# Substitutions in a minibinder against a universal stress protein

A phenylalanine projects from one helix of the target, close to the β-strand that ends the chain, and it is the most distinctive residue on that surface. The target is a universal stress protein from Alphaproteobacteria, or possibly one domain of it.

Target sequence: MTKQILVATDGSKTAGRAVAFASEMAARFEVPLTILHVLHHDRPPQEMSHMADVEHMLDDVTRRAEPDFVNTPGTMADLFRASTDSDKRARLVMMIGDHIVDNAAEDARKAGVTSVDTRVADGDPVETILDTAQDVGADMIVVGSRGLGGLKGLLLGSVSDKVSRHAPCTVTTVR

Starting minibinder, 65 residues: HPMTLAERIVSPVLDYLRDMVKDDPDAIIEIEPPDPDDPDSDYYTITFRIGDDELTVDLKIPKEQ

Predicted starting complex, target first:
Amino acid sequence: MTKQILVATDGSKTAGRAVAFASEMAARFEVPLTILHVLHHDRPPQEMSHMADVEHMLDDVTRRAEPDFVNTPGTMADLFRASTDSDKRARLVMMIGDHIVDNAAEDARKAGVTSVDTRVADGDPVETILDTAQDVGADMIVVGSRGLGGLKGLLLGSVSDKVSRHAPCTVTTVR
Amino acid sequence: HPMTLAERIVSPVLDYLRDMVKDDPDAIIEIEPPDPDDPDSDYYTITFRIGDDELTVDLKIPKEQ
């Protein structure tokens, strides 16, 4: 019997389907749900701008931005281009990660999950997903088959493949 | 006889999908077990379709040793 579910999300539409499925299962099994986002420090600005509901997320980031991002021109790609040092970029990446998991947690609670935990972590996506699953005692890992990848959509598919090959528990891939 | 590990995991997913489509005669739920002739085929694939909505879930269940 499933006792703890972990879902990984990168904020894409496909990841949103994975979160919805994981939330329905967690509510149905009456078990905790952990929502993990692995930070995207190395993604090009154009890929970051394809995050779900870019205009809505940009409004949140702009209103909550550090003073260094005030008056930055109007897209996520422009915000990343205007970031001239690694500390400012890292803070923007973290704010995006927090937004992604907070929205997913709200959706999970609306689906009826009573125990929702969020994690934002840095590192290799495969290693981080597997390490988090071990840390929380997950016996089901839910991932999307694709992520935010443009030209590299296969690489995000390879994350789901590698997690499936190495996980000691059930892996669910949502397409 | 007791349920296999696969049955314990796949059956709840099927129950969820059936609840989503309750009384819809046009809904399609298909189960594709692993291909016994392909050593890399170790997933159950469950496909749900209603109208333009399609959800596919691949369930890799750890093999019992």

All structures and binding effects described here were computed and would need confirming by experiment. Each design was made from the best one so far, the incumbent. The starting binder could not be placed reliably on the target, so its residues had no assignable contacts.

## Design 1: P12Y/E54V

Pro12 in the binder's first helix became tyrosine, and Glu54 in its third strand became valine. Against the incumbent, the computed effect on binding was negative, and the pair was dropped. No dependable complex emerged to show which substitution was responsible.

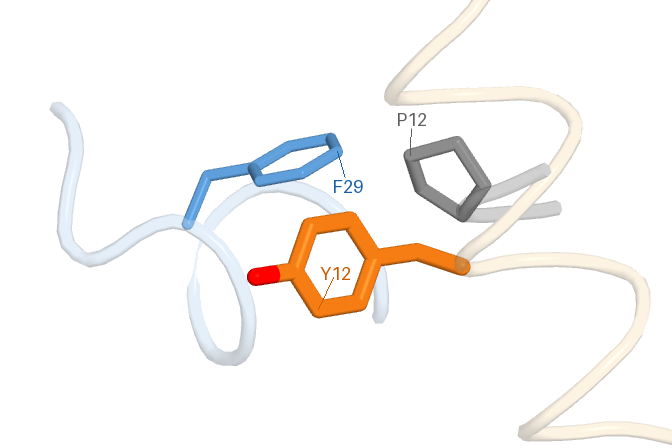
P12Y near target Phe29, with the old side chain in gray, the new one in orange and the target's residues in blue. Each close-up shows one of several predicted models, with close polar atoms joined by dashes; a bond that most other predictions lack is treated as absent in the text.

## Design 2: D58N/P62H

Two third-strand residues changed, Asp58 to asparagine and Pro62 to histidine. Carrying both, the binder was predicted to be weaker than the incumbent. Its placement stayed uncertain, and the cost could have come from losing either the charge or the proline's rigidity.

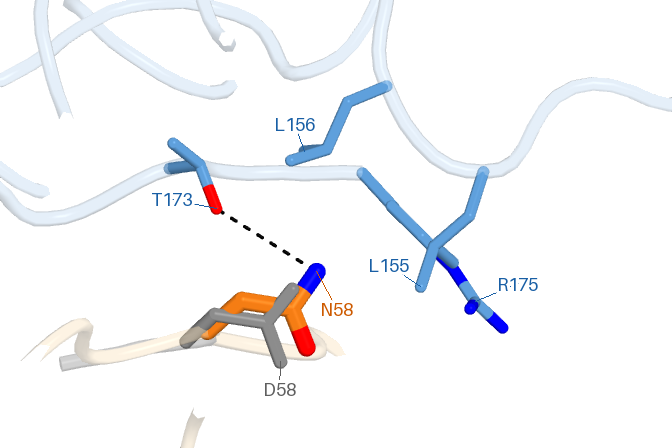
D58N with target Leu155, Leu156, Thr173 and Arg175.

## Design 3: V57L/L59P

In the same strand, Val57 became leucine and Leu59 became proline. The modelled consequence for complex formation was a loss. There were no trustworthy contacts to inspect, but proline lacks the amide hydrogen used in strand pairing, which made L59P a reasonable suspect.

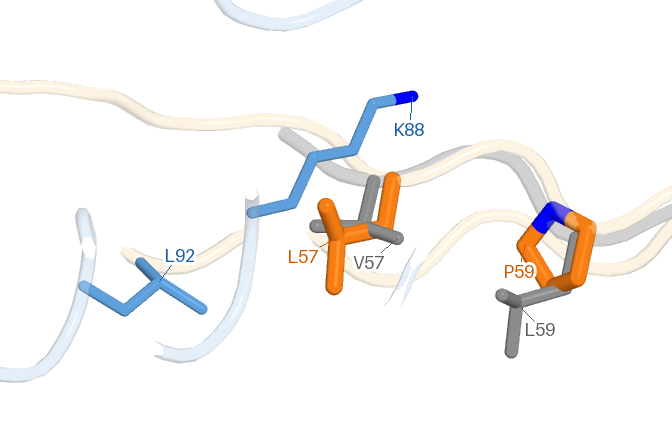
V57L/L59P with target Lys88 and Leu92, the old binder superposed on the new pose.

## Design 4: D15S/L55K

Serine replaced Asp15 in the binder's helix, and lysine replaced Leu55 in its third strand. With these, the binder was expected to hold the target less firmly. It again found no settled position, which left the result without a structural explanation.

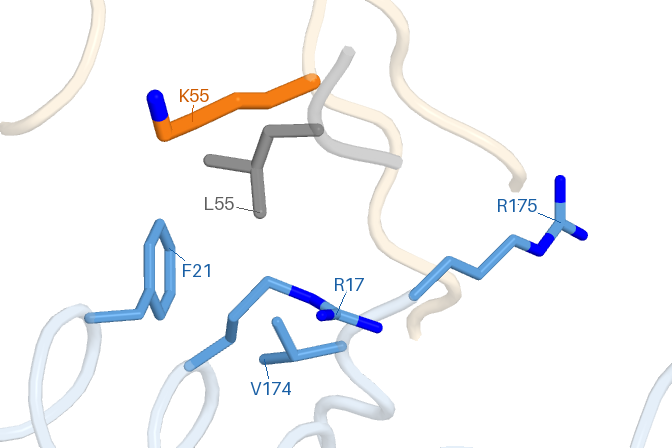
L55K with target Arg17, Phe21, Val174 and Arg175.

## Design 5: V57W

The binder's Val57 alone was enlarged to tryptophan. This was predicted to weaken binding. The geometry of the complex remained doubtful, so I could only infer that a bulky indole suited this strand position less well than a compact, branched side chain.

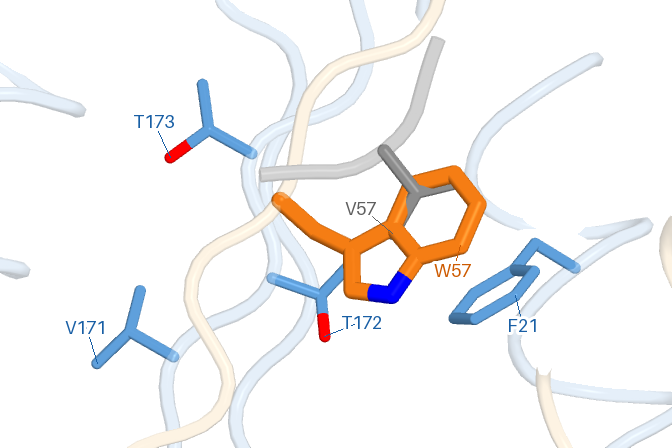
V57W with target Phe21, Val171, Thr172 and Thr173.

## Design 6: K60E

Glutamate replaced Lys60, reversing a charge on the binder's third strand. Relative to the incumbent, the calculation came out unfavorable for binding. No contacts could be assigned, although an acid here would add negative charge to an already acidic binder and remove a hydrogen-bond donor.

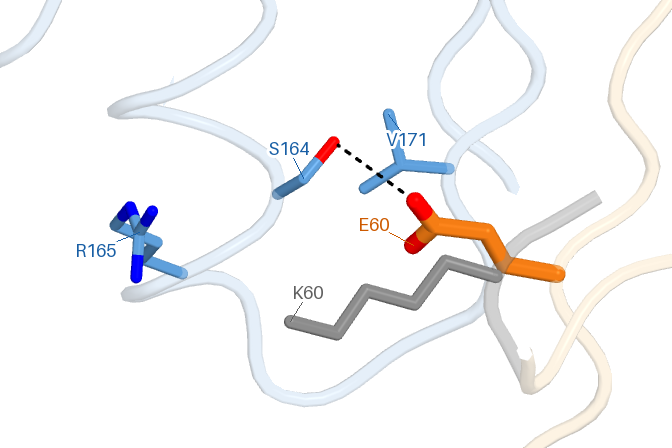
K60E with target Ser164, Arg165 and Val171.

## Design 7: D15E/K60H

Asp15 in the helix was lengthened to glutamate, and Lys60 became histidine. Predicted binding was about the same as the incumbent's, so neither was kept.

This model did have interpretable contacts. Binder Glu15 formed a salt bridge with target Arg28, while His60 lay against target Ser164 and Val171 and made a main-chain hydrogen bond with the latter. A better-defined position evidently did not guarantee a better design.

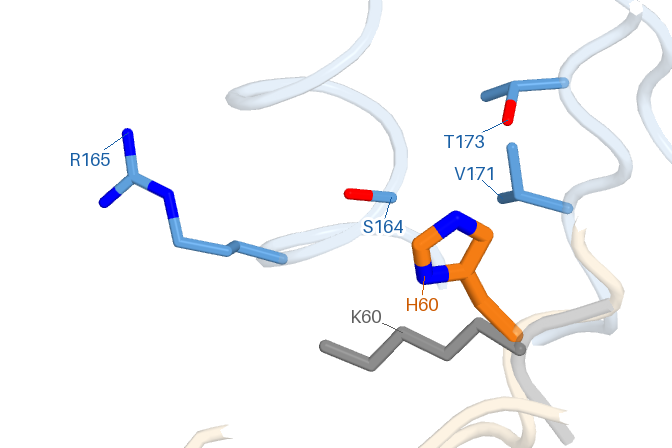
K60H with target Ser164, Arg165, Val171 and Thr173.

## Design 8: P12F/E54Y

Aromatic rings went into the binder's helix and third strand, phenylalanine for Pro12 and tyrosine for Glu54. The computed result was a loss of binding, with no reliable docking. Both designs with an aromatic at position 12 had now fallen behind, hinting at a size limit, but both had also removed Glu54.

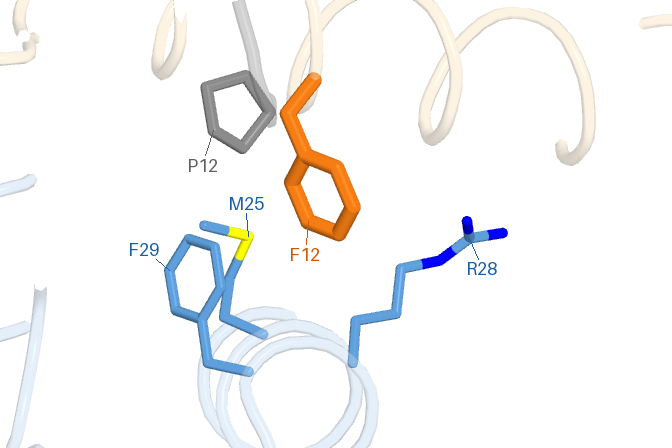
P12F with target Met25, Arg28 and Phe29.

## Design 9: V57I

The binder's Val57 became isoleucine, which adds a carbon and preserves the β-branch. In the prediction, the binder held the target about as firmly as before, and the incumbent stayed. The complex was still poorly defined, but isoleucine seemed tolerated where tryptophan had not been.

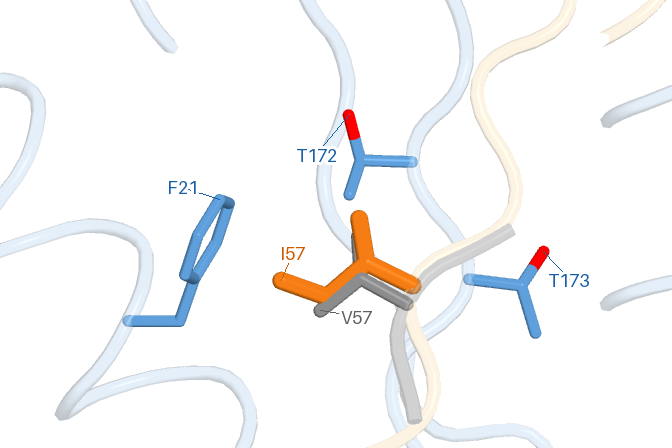
V57I with target Phe21, Thr172 and Thr173.

## Design 10: S41F

Ser41, a small polar residue in the binder's second strand, became phenylalanine. The substitution was predicted to strengthen binding greatly, and this design became the incumbent.

The binder now had a defined position, with its third strand paired along the target's last strand and its helix against the target helix bearing Phe21. Yet binder Phe41 only grazed target Ala167, too little to explain the gain. An indirect effect is possible, since phenylalanine favors β-structure more than serine does.

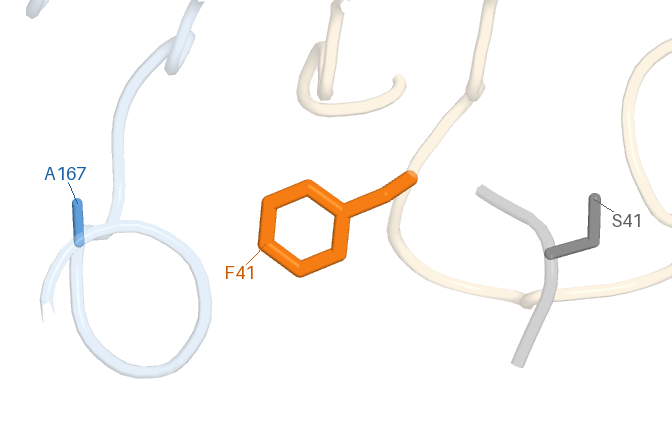
S41F with target Ala167, the old binder superposed on the new pose.

## Design 11: T56A/K60A

Binder Thr56 and Lys60 both became alanine. Thr56 had rested against target Arg175 and paired with its backbone; Lys60 had paired with target Val171 and hydrogen-bonded to the backbone of Ser164. The computed effect on binding was strongly negative.

Both main-chain pairings survived, but the Arg175 packing and the Ser164 bond disappeared, as did the contact of binder Ile9 with target Met140. Strand pairing apparently needed support from side chains, though the two substitutions could not be separated.

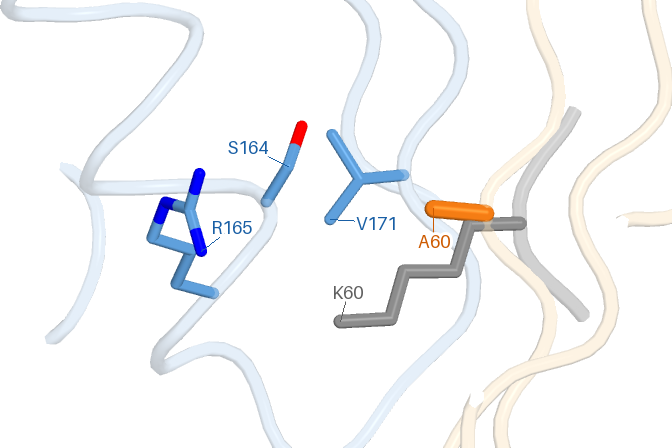
K60A with target Ser164, Arg165 and Val171.

## Design 12: R8Q/T56I

Arg8 in the binder's helix, which brushed target Met1 and Phe29, became glutamine, and Thr56, beside target Arg175, became isoleucine. Carrying these, the binder was predicted to be little different from the incumbent, which was retained. Gln8 made the same glancing contacts, and Ile56 kept both the packing and the backbone bond with Arg175, suggesting that the threonine hydroxyl was dispensable.

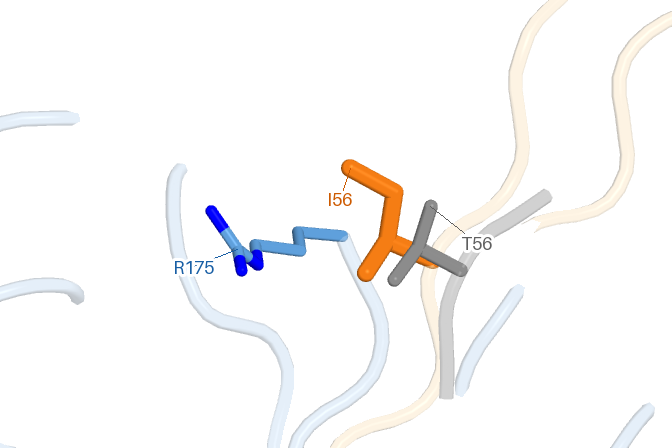
T56I with target Arg175.

## Design 13: I9V/T56I

The binder's Ile9, seated against target Met140 and Thr170, was shortened to valine, while Thr56, paired with target Arg175, again became isoleucine. For complex formation, the modelled outcome was a loss. Val9 still reached Met140 but no longer Thr170, whereas Ile56 preserved its contacts. Since T56I had seemed harmless in design 12, the shorter helix residue was the likelier cause.

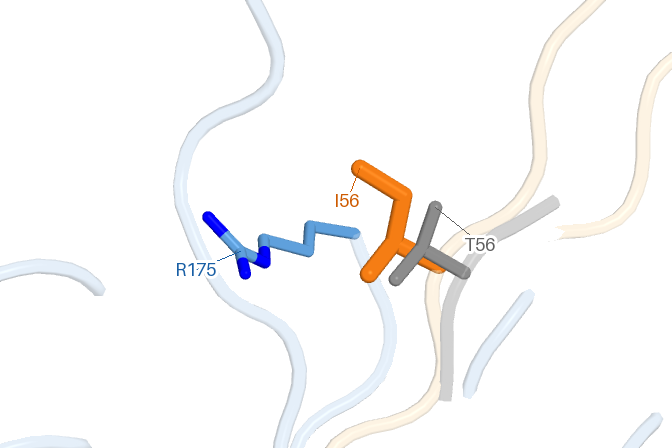
T56I beside the target's Arg175.

## Design 14: Y16R/T56G

Arginine replaced binder Tyr16, which had spread across target Phe21, Glu24, Met25 and Arg28, and glycine replaced Thr56, next to target Arg175. With this pair, the binder was expected to grip the target less firmly.

Arg16 contacted only Glu24, forming a salt bridge. Gly56 kept the backbone bond without the packing, and binder Glu54 gained a salt bridge to Arg175. The new ion pairs presumably did not make up for the lost packing and a more flexible strand.

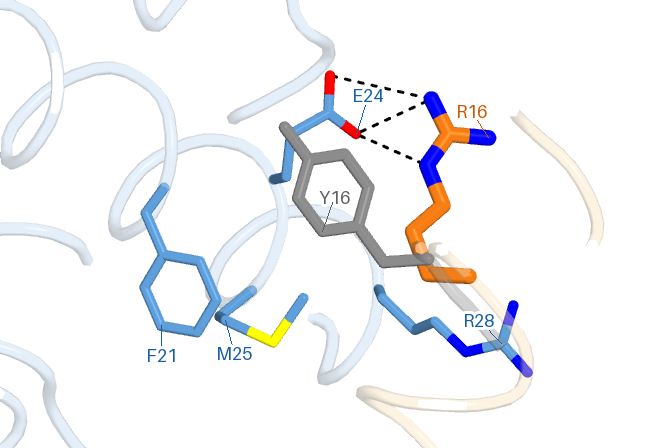
Y16R with target Phe21, Glu24, Met25 and Arg28.

## Design 15: I9V/P62K

Binder Ile9, touching target Met140 and Thr170, became valine, and Pro62, lying against target Cys169 and Thr170, became lysine. Together they were predicted to weaken binding severely, and the binder lost its defined position. The drop exceeded that of design 13, which also carried I9V, so disturbing both neighbors of Thr170 may have compounded the damage.

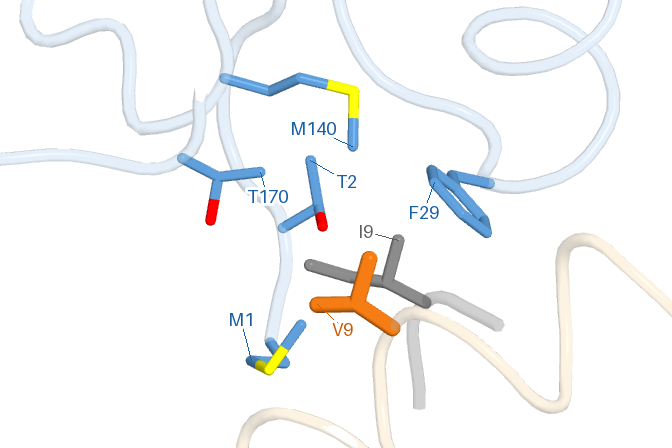
I9V with target Met1, Thr2, Phe29, Met140 and Thr170.

## Design 16: V57G/K60T

Glycine replaced binder Val57, which had leaned on target Phe21, and threonine replaced Lys60, the partner of target Ser164 and Val171. Compared with the incumbent, computed binding was far poorer, and no credible arrangement remained. Glycine offers no side chain for packing and threonine lacks lysine's reach, so either could have contributed.

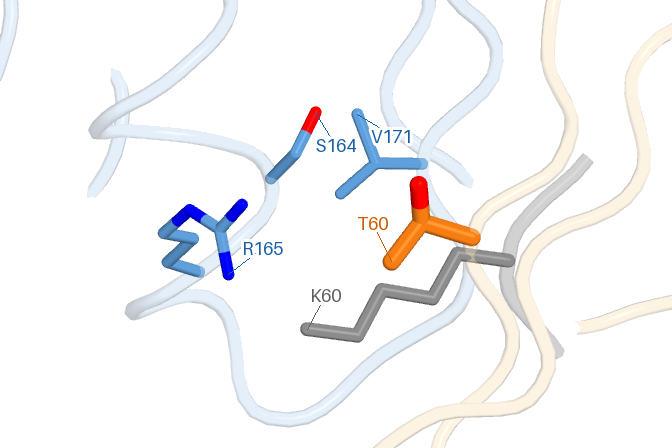
K60T with target Ser164, Arg165 and Val171.

## Design 17: V57K

The binder's Val57, in contact with target Phe21, became lysine with no accompanying change. The resulting binder was predicted to be much weaker than the incumbent and could no longer be placed with confidence. This isolated position 57 as important, probably because a long, charged side chain is costly to bury in the nonpolar space beside Phe21.

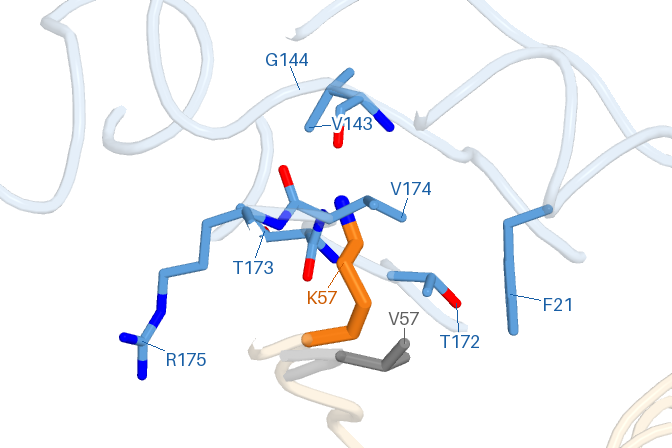
V57K with target Phe21, Val143, Gly144 and Thr172 through Arg175, the variant superposed on the earlier design's pose.

## Design 18: P12A/T56I

Binder Pro12, resting on target Phe29, became alanine, and Thr56, alongside target Arg175, became isoleucine. The predicted consequence was a gain in binding, and both substitutions joined S41F in the new incumbent.

Ala12 touched target Met25 as well as Phe29, binder Leu5 picked up target Met1, and Ile56 maintained the Arg175 contacts. Alanine restores a backbone amide hydrogen and may have let the helix seat better. T56I had brought no evident gain in earlier pairings, which pointed toward P12A, but that substitution was never tested alone.

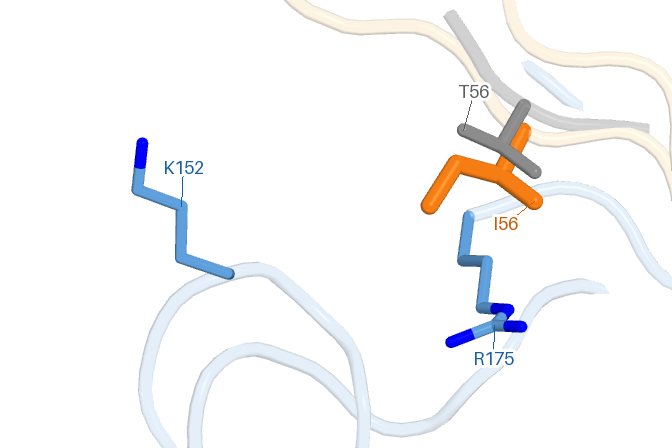
T56I with target Lys152 and Arg175.

## Design 19: P34L/V57I

Pro34, in a binder loop with no persistent target contact, became leucine, and Val57, against target Phe21, became isoleucine. With both, the binder was modelled as holding the target more firmly, and it became the incumbent.

Leu34 made no lasting contact either, Ile57 stayed on Phe21, and binder Ala12 lost touch with target Met25, so the contacts did not explain the gain. Isoleucine might have filled the space better, but V57I alone had been neutral in the starting binder, and the loop could have contributed.

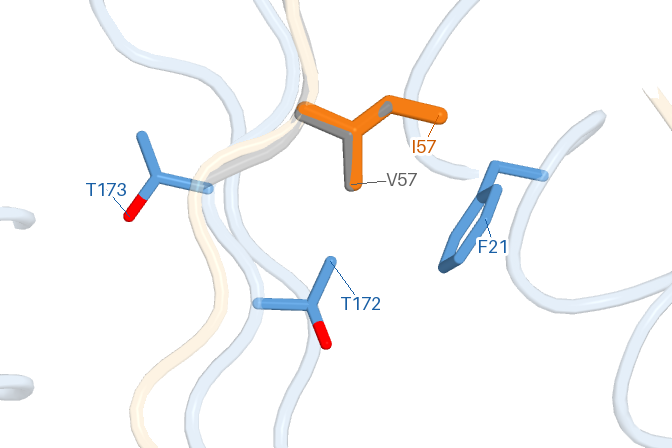
V57I with target Phe21, Thr172 and Thr173.

## The final design: P12A/P34L/S41F/T56I/V57I

Design 19 was the best overall, with a confidently modelled interface and far better predicted binding than the start.

Final sequence: HPMTLAERIVSAVLDYLRDMVKDDPDAIIEIEPLDPDDPDFDYYTITFRIGDDELIIDLKIPKEQ

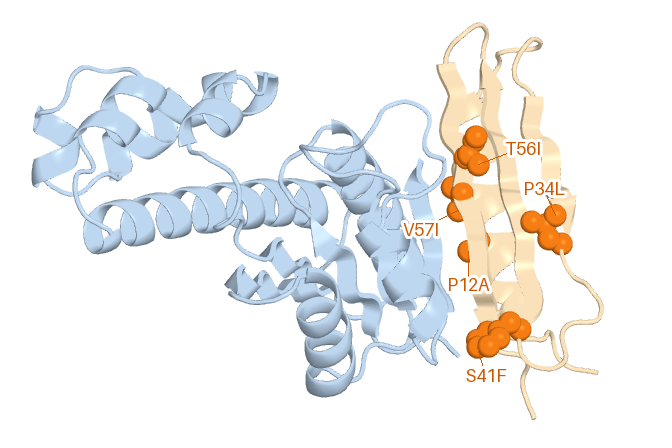
The whole final complex, with the target in pale blue, the binder in pale orange and the side chains that differ from the start as orange spheres.

## What this target wants from a binder

The predictions favored a binder strand that extended the target's sheet, with Ile56, Asp58 and Lys60 pairing through the backbone with target Arg175, Thr173 and Val171, respectively. Side chains reinforced this. Position 56 suited a β-branched residue against Arg175, position 57 valine or isoleucine against Phe21, and position 60 a donor able to reach the Ser164 backbone. Binder Asp58 formed a salt bridge with Arg175, Leu59 covered target Thr172, Pro62 met target Cys169 and Thr170, and the Glu54 backbone bonded to target Arg17.

On the binder's helix, the models favored a largely nonpolar face: Ile9 spanning target Met140 and Thr170, a small Ala12 on Phe29, Val13 on Phe21, and aromatic Tyr16 across Phe21, Glu24 and Met25. Binder Asp19 added a salt bridge to target Arg28, although neither it nor Val13 was varied. Phenylalanine at binder position 41 was strongly favored despite making almost no contact.

The clearest things to avoid, by these predictions, were lysine or tryptophan at binder position 57 and glutamate at 60. Paired substitutions argued more tentatively against aromatics at 12, a shorter residue at 9, proline or glycine in the middle of the pairing strand, and trading broad aromatic packing at 16 for a salt bridge.